The target is a group-specific protein from the Bacillus cereus group.

Target sequence: MKQVKHNDFYFGKVKWNEMFEDELDLVNALKLIEIDKFKKNCNGYEFIEGFQKTLMRKGELSKPQMTQLKRLAKQVYKYHNNL

Starting nanobody, numbered sequentially along the chain: QVQLVESGGGLVQAGGSLRLSCAASGRTFGILYMGWFRQAPGKERESVAAITGSGSKTHYADSVKGRFTISRDNSKNTVYLQMNSLKPEDTAVYYCAASRRFRGLTEENVNYWGQGTQVTVSS

Structure prediction before any mutation:
Amino acid sequence: MKQVKHNDFYFGKVKWNEMFEDELDLVNALKLIEIDKFKKNCNGYEFIEGFQKTLMRKGELSKPQMTQLKRLAKQVYKYHNNL
Amino acid sequence: QVQLVESGGGLVQAGGSLRLSCAASGRTFGILYMGWFRQAPGKERESVAAITGSGSKTHYADSVKGRFTISRDNSKNTVYLQMNSLKPEDTAVYYCAASRRFRGLTEENVNYWGQGTQVTVSS
């Protein structure tokens, strides 16, 4: 018997602003990642860790850093939803 | 898992004010899209107000705009509903709700419900 399930990760077809209301919510979600748990299962954790450090030091991300965070939005979403 | 506990309900005269609180447990409170629903006797449960995880955006039912204000304090894991200029038609059980979705709060996407708190507005 073949089991057909929707892929909870089909958000890959969806832009970052369809996963998060705005940049403030994406940054909020980034801040709340427990980096040691994130490292175990997610590509791009070095960027996430770096962005967290930048936020702690400077309070904001640069425009290029925000662009890269948007590219990683699916990984941030998956982490918080246990996907 | 998240547990939601409402407080602040009670009896109030029309024109009065009441502040509901929803205390949340869990480490992911700050990412949850949260809000309030209400259900009057014999009616379907309806959305009242919602707020994004960061607090960046709020939404209100037309019937409460200008009278109710939703807010959150992520350092206290608490969402508030300030209800002013209360009317008898605001009488209902008010439920705190939370969703792990980051866009829109609808009854269908709510992951966690509180047990509800009664608000009764006398004329």
């Amino acid at each position: 018997m073949k089991q057909v399930k929707h892929n909870d990760f089909y958000f890959g077809k969806v832009k970052w602003n369809e996963m998060f209301e705005d940049e403030l919510d994406l940054v909020n979600a980034l801040k709340l990642i427990e980096i040691d748990k994130f490292k175990k299962n997610c590509n791009g954790y070095e960027f996430i860790e770096g962005f967290q450090k930048t936020l702690m030091r400077k309070g904001e991300l640069s425009k290029p850093q925000m662009t890269q965070l948007k590219r990683l939005a699916k990984q941030v979403y998956k982490y918080h939803n246990n996907l | 898992q998240v547990q939601l506990v409402e407080s602040g309900g009670g009896l109030v005269q029309a024109g009065g004010s009441l502040r509901l609180s929803c205390a949340a447990s869990g480490r992911t409170f700050g990412i949850l899209y949260m809000g309030w629903f209400r259900q009057a006797p014999g009616k379907e449960r309806e959305s009242v107000a919602a707020i994004t995880g960061s607090g960046s955006k709020t939404h209100y039912a037309d019937s409460v705009k200008g009278r109710f204000t939703i807010s959150r304090d992520n350092s206290k894991n608490t969402v508030y509903l300030q209800m002013n200029s209360l009317k008898p038609e605001d009488t209902a059980v008010y439920y705190c709700a939370a969703s792990r979705r980051f866009r829109g709060l609808t009854e269908e996407n709510v992951n966690y419900w509180g047990q509800g708190t009664q608000v009764t507005v006398s004329s």

All structures here, and all verdicts on whether binding rises, falls or holds, are computed rather than measured.

How would you characterise the effect of the nanobody mutations G30→T and R101→Q? Unfavourable: predicted binding suffers relative to the starting design, which remains the running best. In the binder's CDR1 loop, G30 makes a backbone hydrogen bond to target N28, while R101 in CDR3 only grazes target Y77. Threonine allows fewer backbone shapes than glycine and might disturb that bond, and glutamine removes a positive charge. The variant cannot be placed reliably on the target, so either could be responsible.

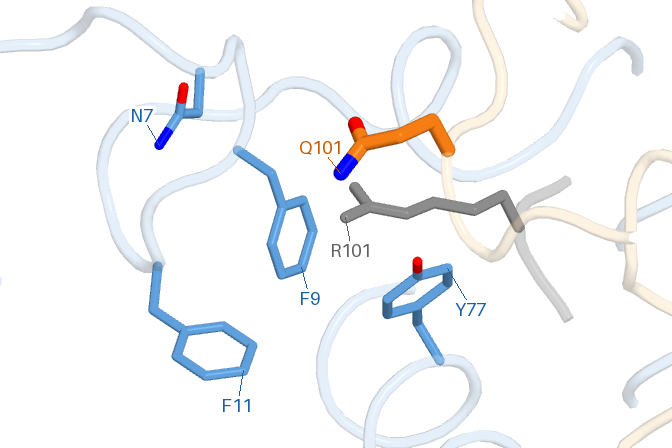
R101→Q beside target N7, F9, F11 and Y77, with the old side chain in gray, the new one in orange and target residues in blue. Each close-up shows one of several predicted models, with close polar atoms joined by dashes; the description keeps to bonds found in a majority of the models.

Up, down or flat: where does binding go with R100→D and R103→N? Down, by prediction, so neither mutation is kept. In the starting CDR3, R103 hydrogen-bonds to the backbone of target N17 and rests against E18, while R100 skims target H80, N81 and N82. No dependable pose emerges for the new design. Asparagine may be too short to replace arginine's contacts, and the pair makes the loop less positive near an acidic stretch of the target.

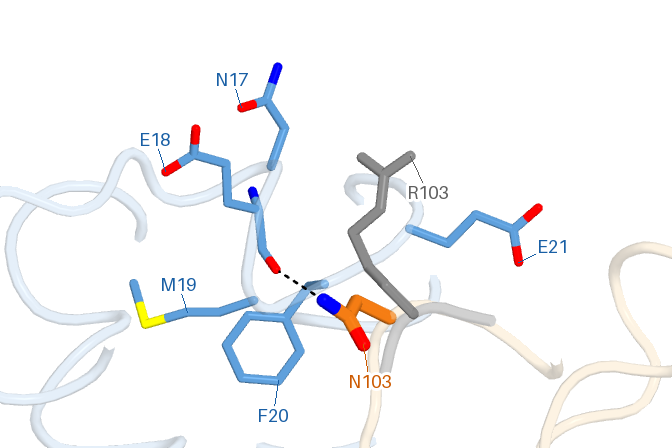
R103→N with target N17, E18, M19, F20 and E21.

Which direction does affinity move with I31→M and S56→D? Downward in the model, compared with the start. Binder I31 lies against target L32 and H80, and S56 in CDR2 hydrogen-bonds to target D22 while touching L24. The new contacts are uncertain, but aspartate would bring a negative charge close to D22, and flexible methionine may fit less snugly than branched isoleucine.

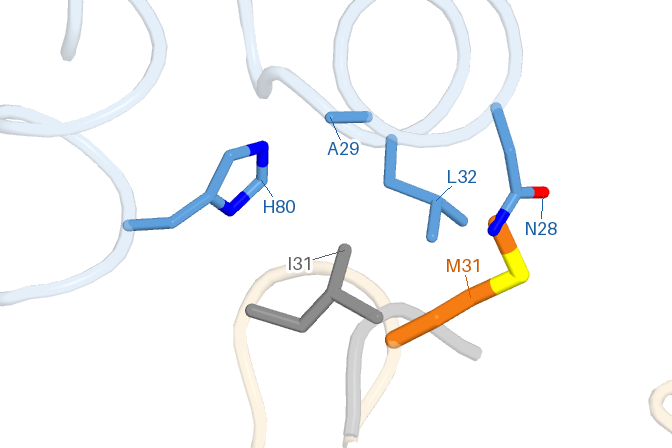
I31→M, overlaid on the earlier pose, with target N28, A29, L32 and H80.

Can you order a design with G30→Y, Y33→N and K57→H without worrying about losing binding? No, binding is expected to drop below that of the start. Binder G30 has its backbone bond to target N28, whereas binder Y33 and K57 only brush target E21, with K57 also near D22. A bulky ring replacing glycine could crowd CDR1, and histidine gives up most of lysine's charge beside acidic residues. With no trustworthy pose, these remain possibilities.

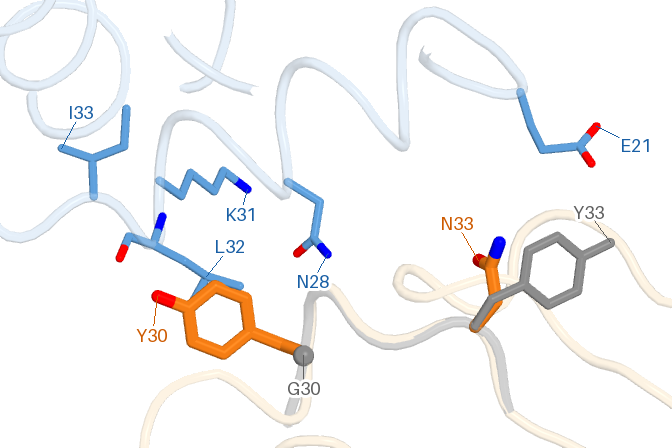
G30→Y and Y33→N, overlaid on the earlier pose, near target E21, N28, K31 and L32.

What is the effect of Y33→L, G53→L and R101→F? Unfavourable: computed binding weakens, and the starting design is still the running best. All the original residues make only glancing contact, Y33 with target E21, G53 with target D25 and N28, and R101 with target Y77. Those contacts do not explain the loss, and the variant's placement is unresolved. One guess is that leucine at 53 intrudes where CDR2 approaches a polar surface.

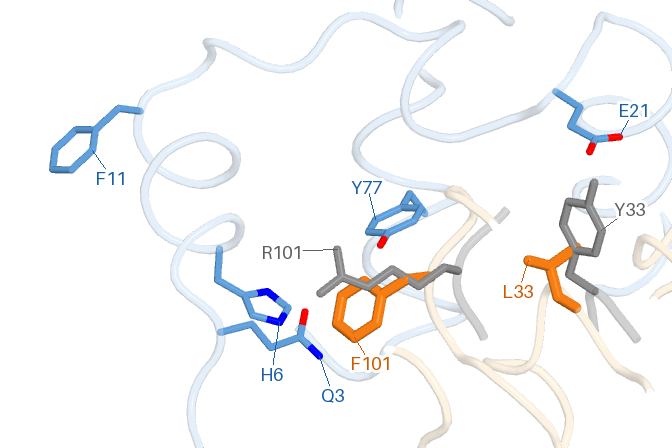
R101→F and Y33→L with target Q3, H6, F11, E21 and Y77.

Is binding up, down or flat with S54→N and S56→Q? Down, the prediction says, and both are dropped. Binder S54 nestles against target L24, D25 and N28, hydrogen-bonding to D25 through both backbone and side chain, while binder S56 bonds to target D22. Small hydroxyl groups suit a close approach to carboxylates. Amides can donate hydrogen bonds too, but their extra length probably spoils the spacing, although there is no reliable pose to confirm it.

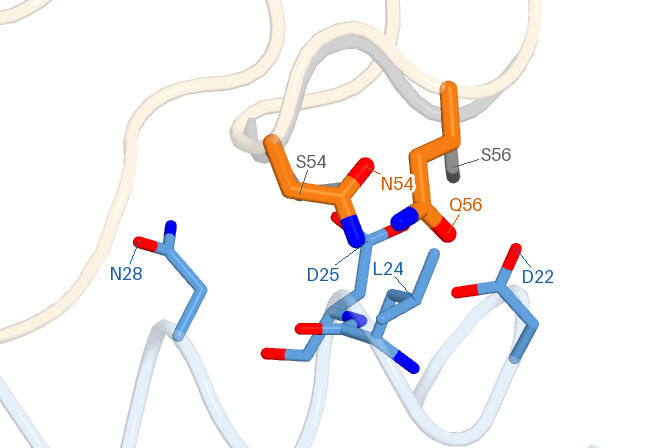
S54→N and S56→Q, overlaid on the earlier pose, with target D22, L24, D25 and N28.

Which way does affinity move with T52→S and N111→D? Nowhere much: predicted affinity stays about level, and the start is retained. Binder T52 sits against target E21 and D25, and serine keeps its hydroxyl while shedding a methyl group. N111, in CDR3, has no lasting contact with the target. A conservative swap paired with a change outside the contact area could plausibly be neutral, but the new residues cannot be located with confidence.

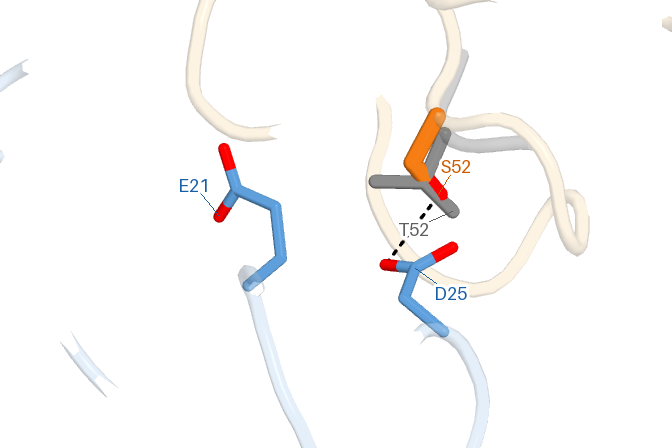
T52→S beside target E21 and D25.

Can you order M34→V with N111→D and expect to keep binding? Yes, modelled binding holds roughly steady, though the design does not replace the start. Neither M34 in CDR1 nor N111 consistently touches the target, which fits the lack of change. The variant again has no well-defined pose, so nothing shows the aspartate finding a partner.

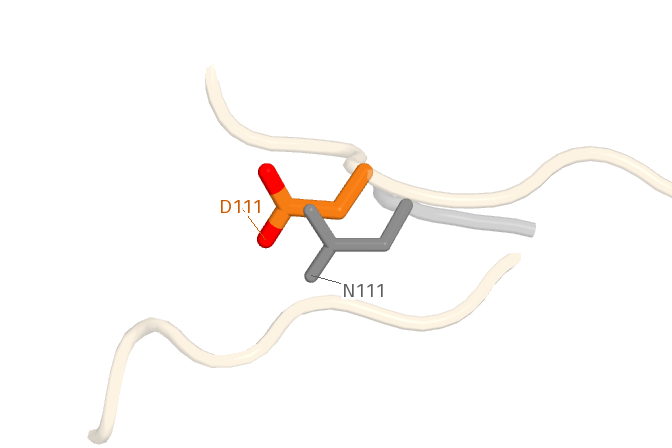
N111→D, with no target residue close enough to be drawn.

How would you describe the effect of Y33→P together with N111→D? Strongly favourable: predicted binding improves greatly, and this becomes the running best. Binder Y33 had only a light touch on target E21, and P33 has no steady contact, but the pose shifts. D111 now forms a salt bridge with target K5 and both hydrogen-bonds to and leans on H6. Binder R27 gains a salt bridge to target E34, and binder I31 reaches target N28. In exchange, binder G30 loses its bond to N28, S54 its packing on N28, and S56 its packing on target L24.

N111→D brought no clear gain with its earlier partners. A reasonable inference is that proline, by stiffening CDR1 or removing a large ring, permits a pose in which the aspartate can reach the target's basic N-terminal segment.

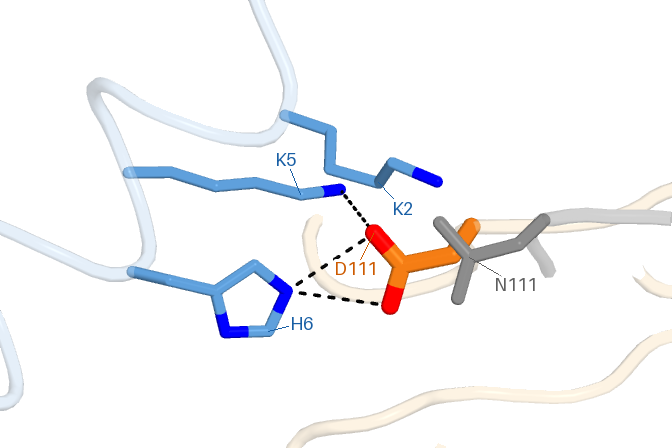
N111→D with target K2, K5 and H6.

Up, down or flat: what do G30→S and R103→K do to binding? Up, as computed, and both mutations join the running best. Binder position 30 trades a faint contact with target N28 for one with L32. K103 keeps arginine's hydrogen bond to the backbone of target N17, its backbone pairing with M19 and its packing along E18, F20 and E21, but loses the packing on N17 and the salt bridge to E21. These contacts do not account for the gain, and neither mutation can be credited alone.

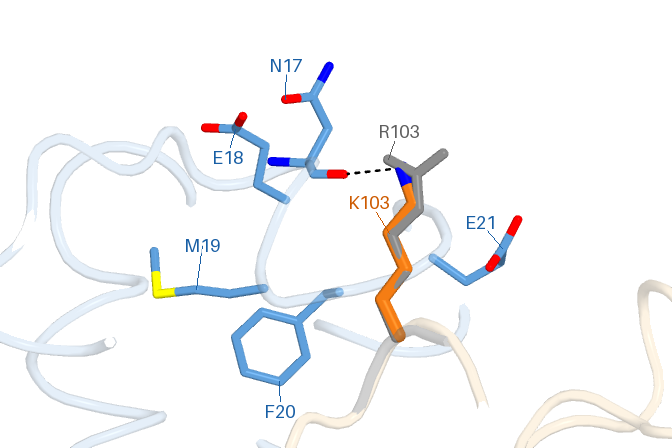
R103→K alongside target N17, E18, M19, F20 and E21.

In which direction do S30→T and S54→L take affinity? Steeply downward in the prediction, so the running best stands. Binder S30 is only marginally in contact with target L32, but S54 holds target D25 through backbone and side-chain hydrogen bonds. Leucine has no hydroxyl and would put a larger, greasy group against that carboxylate. This makes it the likelier cause, though the variant has no credible pose and threonine may contribute.

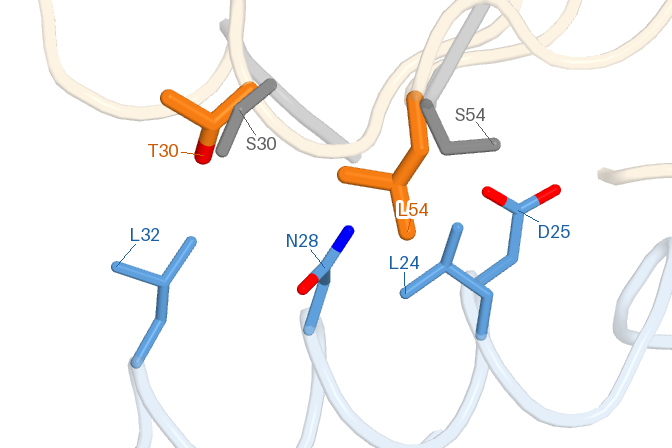
S54→L and S30→T, overlaid on the earlier pose, with target L24, D25, N28 and L32.

Could you order I31→V with S54→L without risking binding? No, binding is predicted to fall sharply, and the design is set aside. Binder I31 fits among target N28, A29, L32 and H80, a patch that the shorter valine would fill less fully. Leucine at 54 again removes the hydroxyl that bonds to target D25. The new contacts are unknown, but a second large loss with S54→L strengthens the suspicion against it without isolating it.

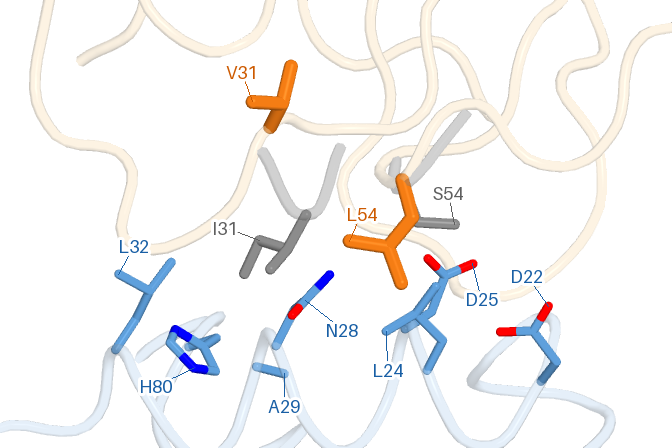
I31→V and S54→L, overlaid on the earlier pose, near target L24, D25, N28, A29, L32 and H80.

What effect do T28→V, M34→V and K103→R have on binding? A favourable one: modelled binding improves, and all three are carried forward. The restored binder R103 regains its salt bridge with target E21 and its packing on N17, as suits a long side chain with a broad, charged tip. Binder V28 grazes target L32 and H80 just as threonine did, and V34, like methionine, makes no steady contact. Binder R100 exchanges a hydrogen bond to target N81 for packing against it.

Arginine is the most visible explanation, yet the design that removed it also improved. The valines may therefore matter, perhaps by shaping CDR1.

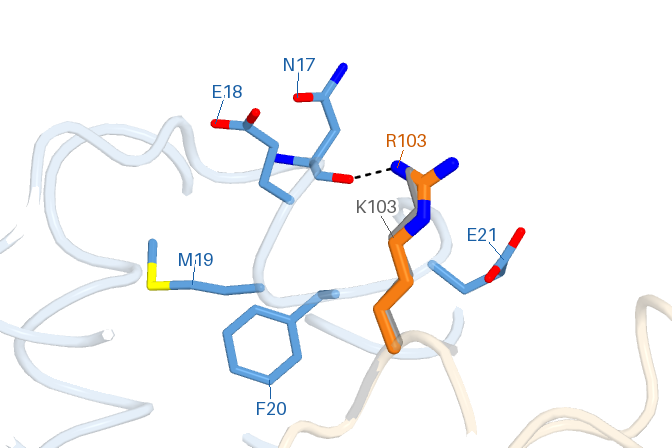
K103→R alongside target N17, E18, M19, F20 and E21.

Does binding go up, go down or stay flat with S30→G and D111→N? Down, by a large predicted margin, so S30 and D111 stay. In the running best, D111 makes a backbone hydrogen bond to target K2, a salt bridge with K5 and a hydrogen bond to H6. Asparagine is nearly the same size but uncharged, and keeps none of these. Glycine at 30 loses only a slight touch on target L32.

The losses spread along CDR3: binder R100 leaves target N81, R103 loses its backbone pairing with target M19, and E108 its backbone bond to target K5. This suggests that the charge at 111 anchors the loop in this pose, although position 30 changes too.

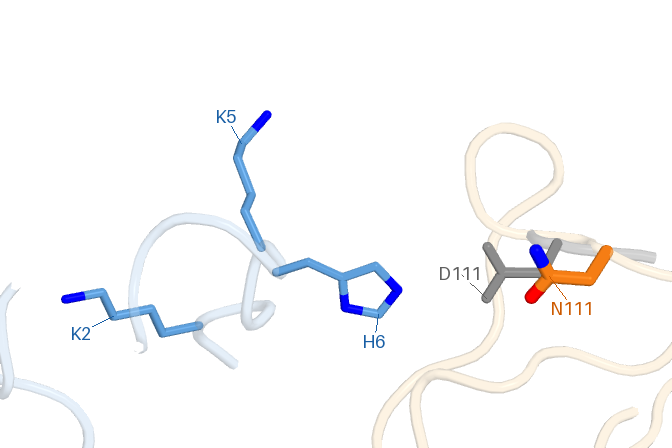
D111→N with target K2, K5 and H6.

Where does affinity move with K57→S and V110→F? Far downward, according to the model, and neither is kept. Binder K57 by now lies against target E21 and forms a salt bridge with it, which short, neutral serine cannot do. Binder V110 bonds to target K5 through its backbone. Phenylalanine could in principle keep that bond, but its bulk might distort the loop next to D111. No reliable pose is available to separate these explanations.

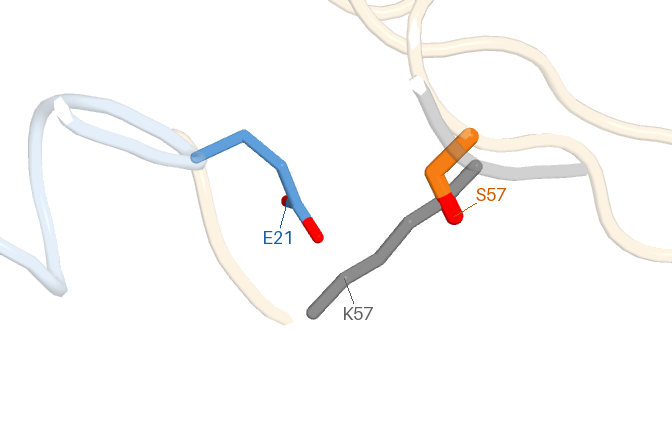
K57→S beside target E21.

Can you order R101→S with F102→Y without worrying about binding? No, a large drop is predicted, leaving the running best unchanged. Binder R101 rests on target H6 and F9, and F102 sits among the rings of target F20, Y77 and H80. The variant adopts a different pose in which neither new residue keeps a steady contact. Serine probably lacks the reach, and tyrosine's added hydroxyl may be hard to accommodate in that aromatic patch.

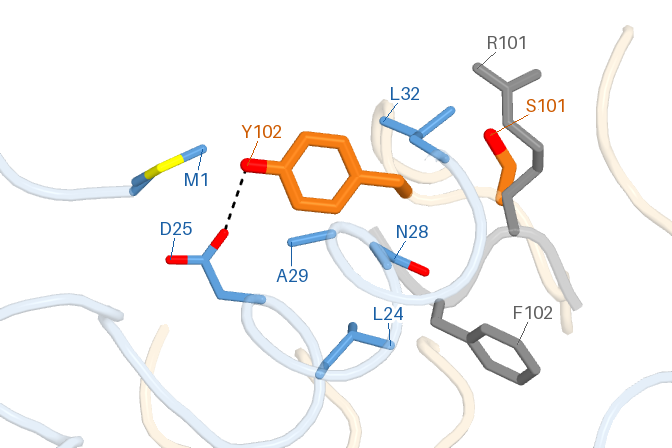
F102→Y and R101→S, with the old binder overlaid on the new pose, near target M1, L24, D25, N28, A29 and L32.

How would you characterise the effect of I31→L, F102→L and R103→G? Very unfavourable: computed binding suffers heavily, and the design is discarded. Each mutation alters a well-connected binder residue. Leucine at 31 changes the shape presented to target N28, A29, L32 and H80, and leucine at 102 removes the ring facing target F20, Y77 and H80. Glycine deletes the side chain that runs along target N17 to E21 and may loosen CDR3. The variant cannot be confidently placed, and the loss cannot be divided among the three.

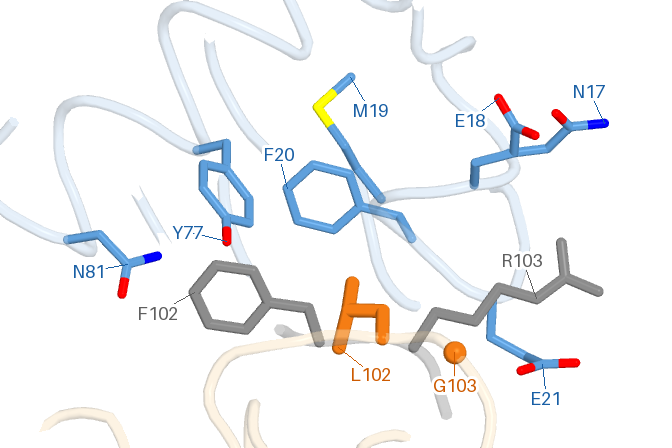
F102→L and R103→G, overlaid on the earlier pose, with target N17 through E21, Y77 and N81.

The best design overall carries T28→V, G30→S, Y33→P, M34→V and N111→D. It is predicted to bind far better than the start, with moderate confidence in the modelled interface.

Final sequence: QVQLVESGGGLVQAGGSLRLSCAASGRVFSILPVGWFRQAPGKERESVAAITGSGSKTHYADSVKGRFTISRDNSKNTVYLQMNSLKPEDTAVYYCAASRRFRGLTEENVDYWGQGTQVTVSS

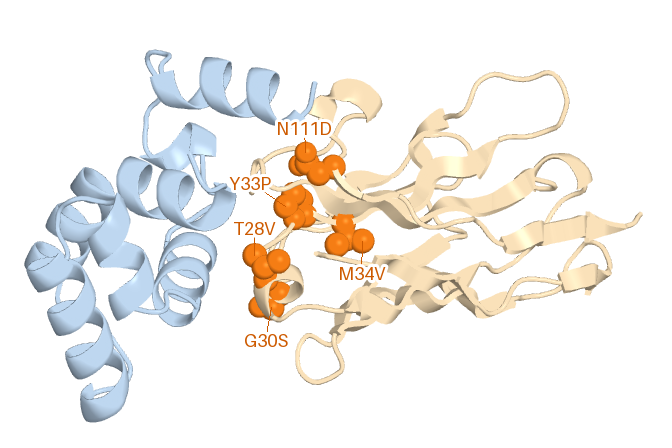
The whole final complex, with the target in pale blue, the binder in pale orange and side chains that differ from the start as orange spheres.

For this target, the predictions favour a binder that matches charge locally. The target's K2, K5 and H6 take an aspartate at binder position 111, supported by backbone hydrogen bonds from binder residues 108 to 110 to K5. That arrangement appears only in designs that also have proline at 33, so the two are best kept together. Target E21 takes the opposite charge, from lysine at binder 57 and arginine at 103, although lysine at 103 also appears in an improved design.

The rest of the favoured interface depends on shape. In the binder, phenylalanine at 102 meets target F20, Y77 and H80, isoleucine at 31 covers the patch around target L32, and arginines at 100 and 101 reach target N81 and the H6 and F9 pair, respectively. Small hydroxyl side chains at 54 and 56 suit target D25 and D22.

Since every design combines mutations, the cautions are inferences. The predictions argue against enlarging the serines at 54 and 56, placing an acid beside target D22, reshaping I31 or F102, adding bulk at 110, removing the positive side chains at 57, 100, 101 and 103, and neutralising D111 once it engages the target.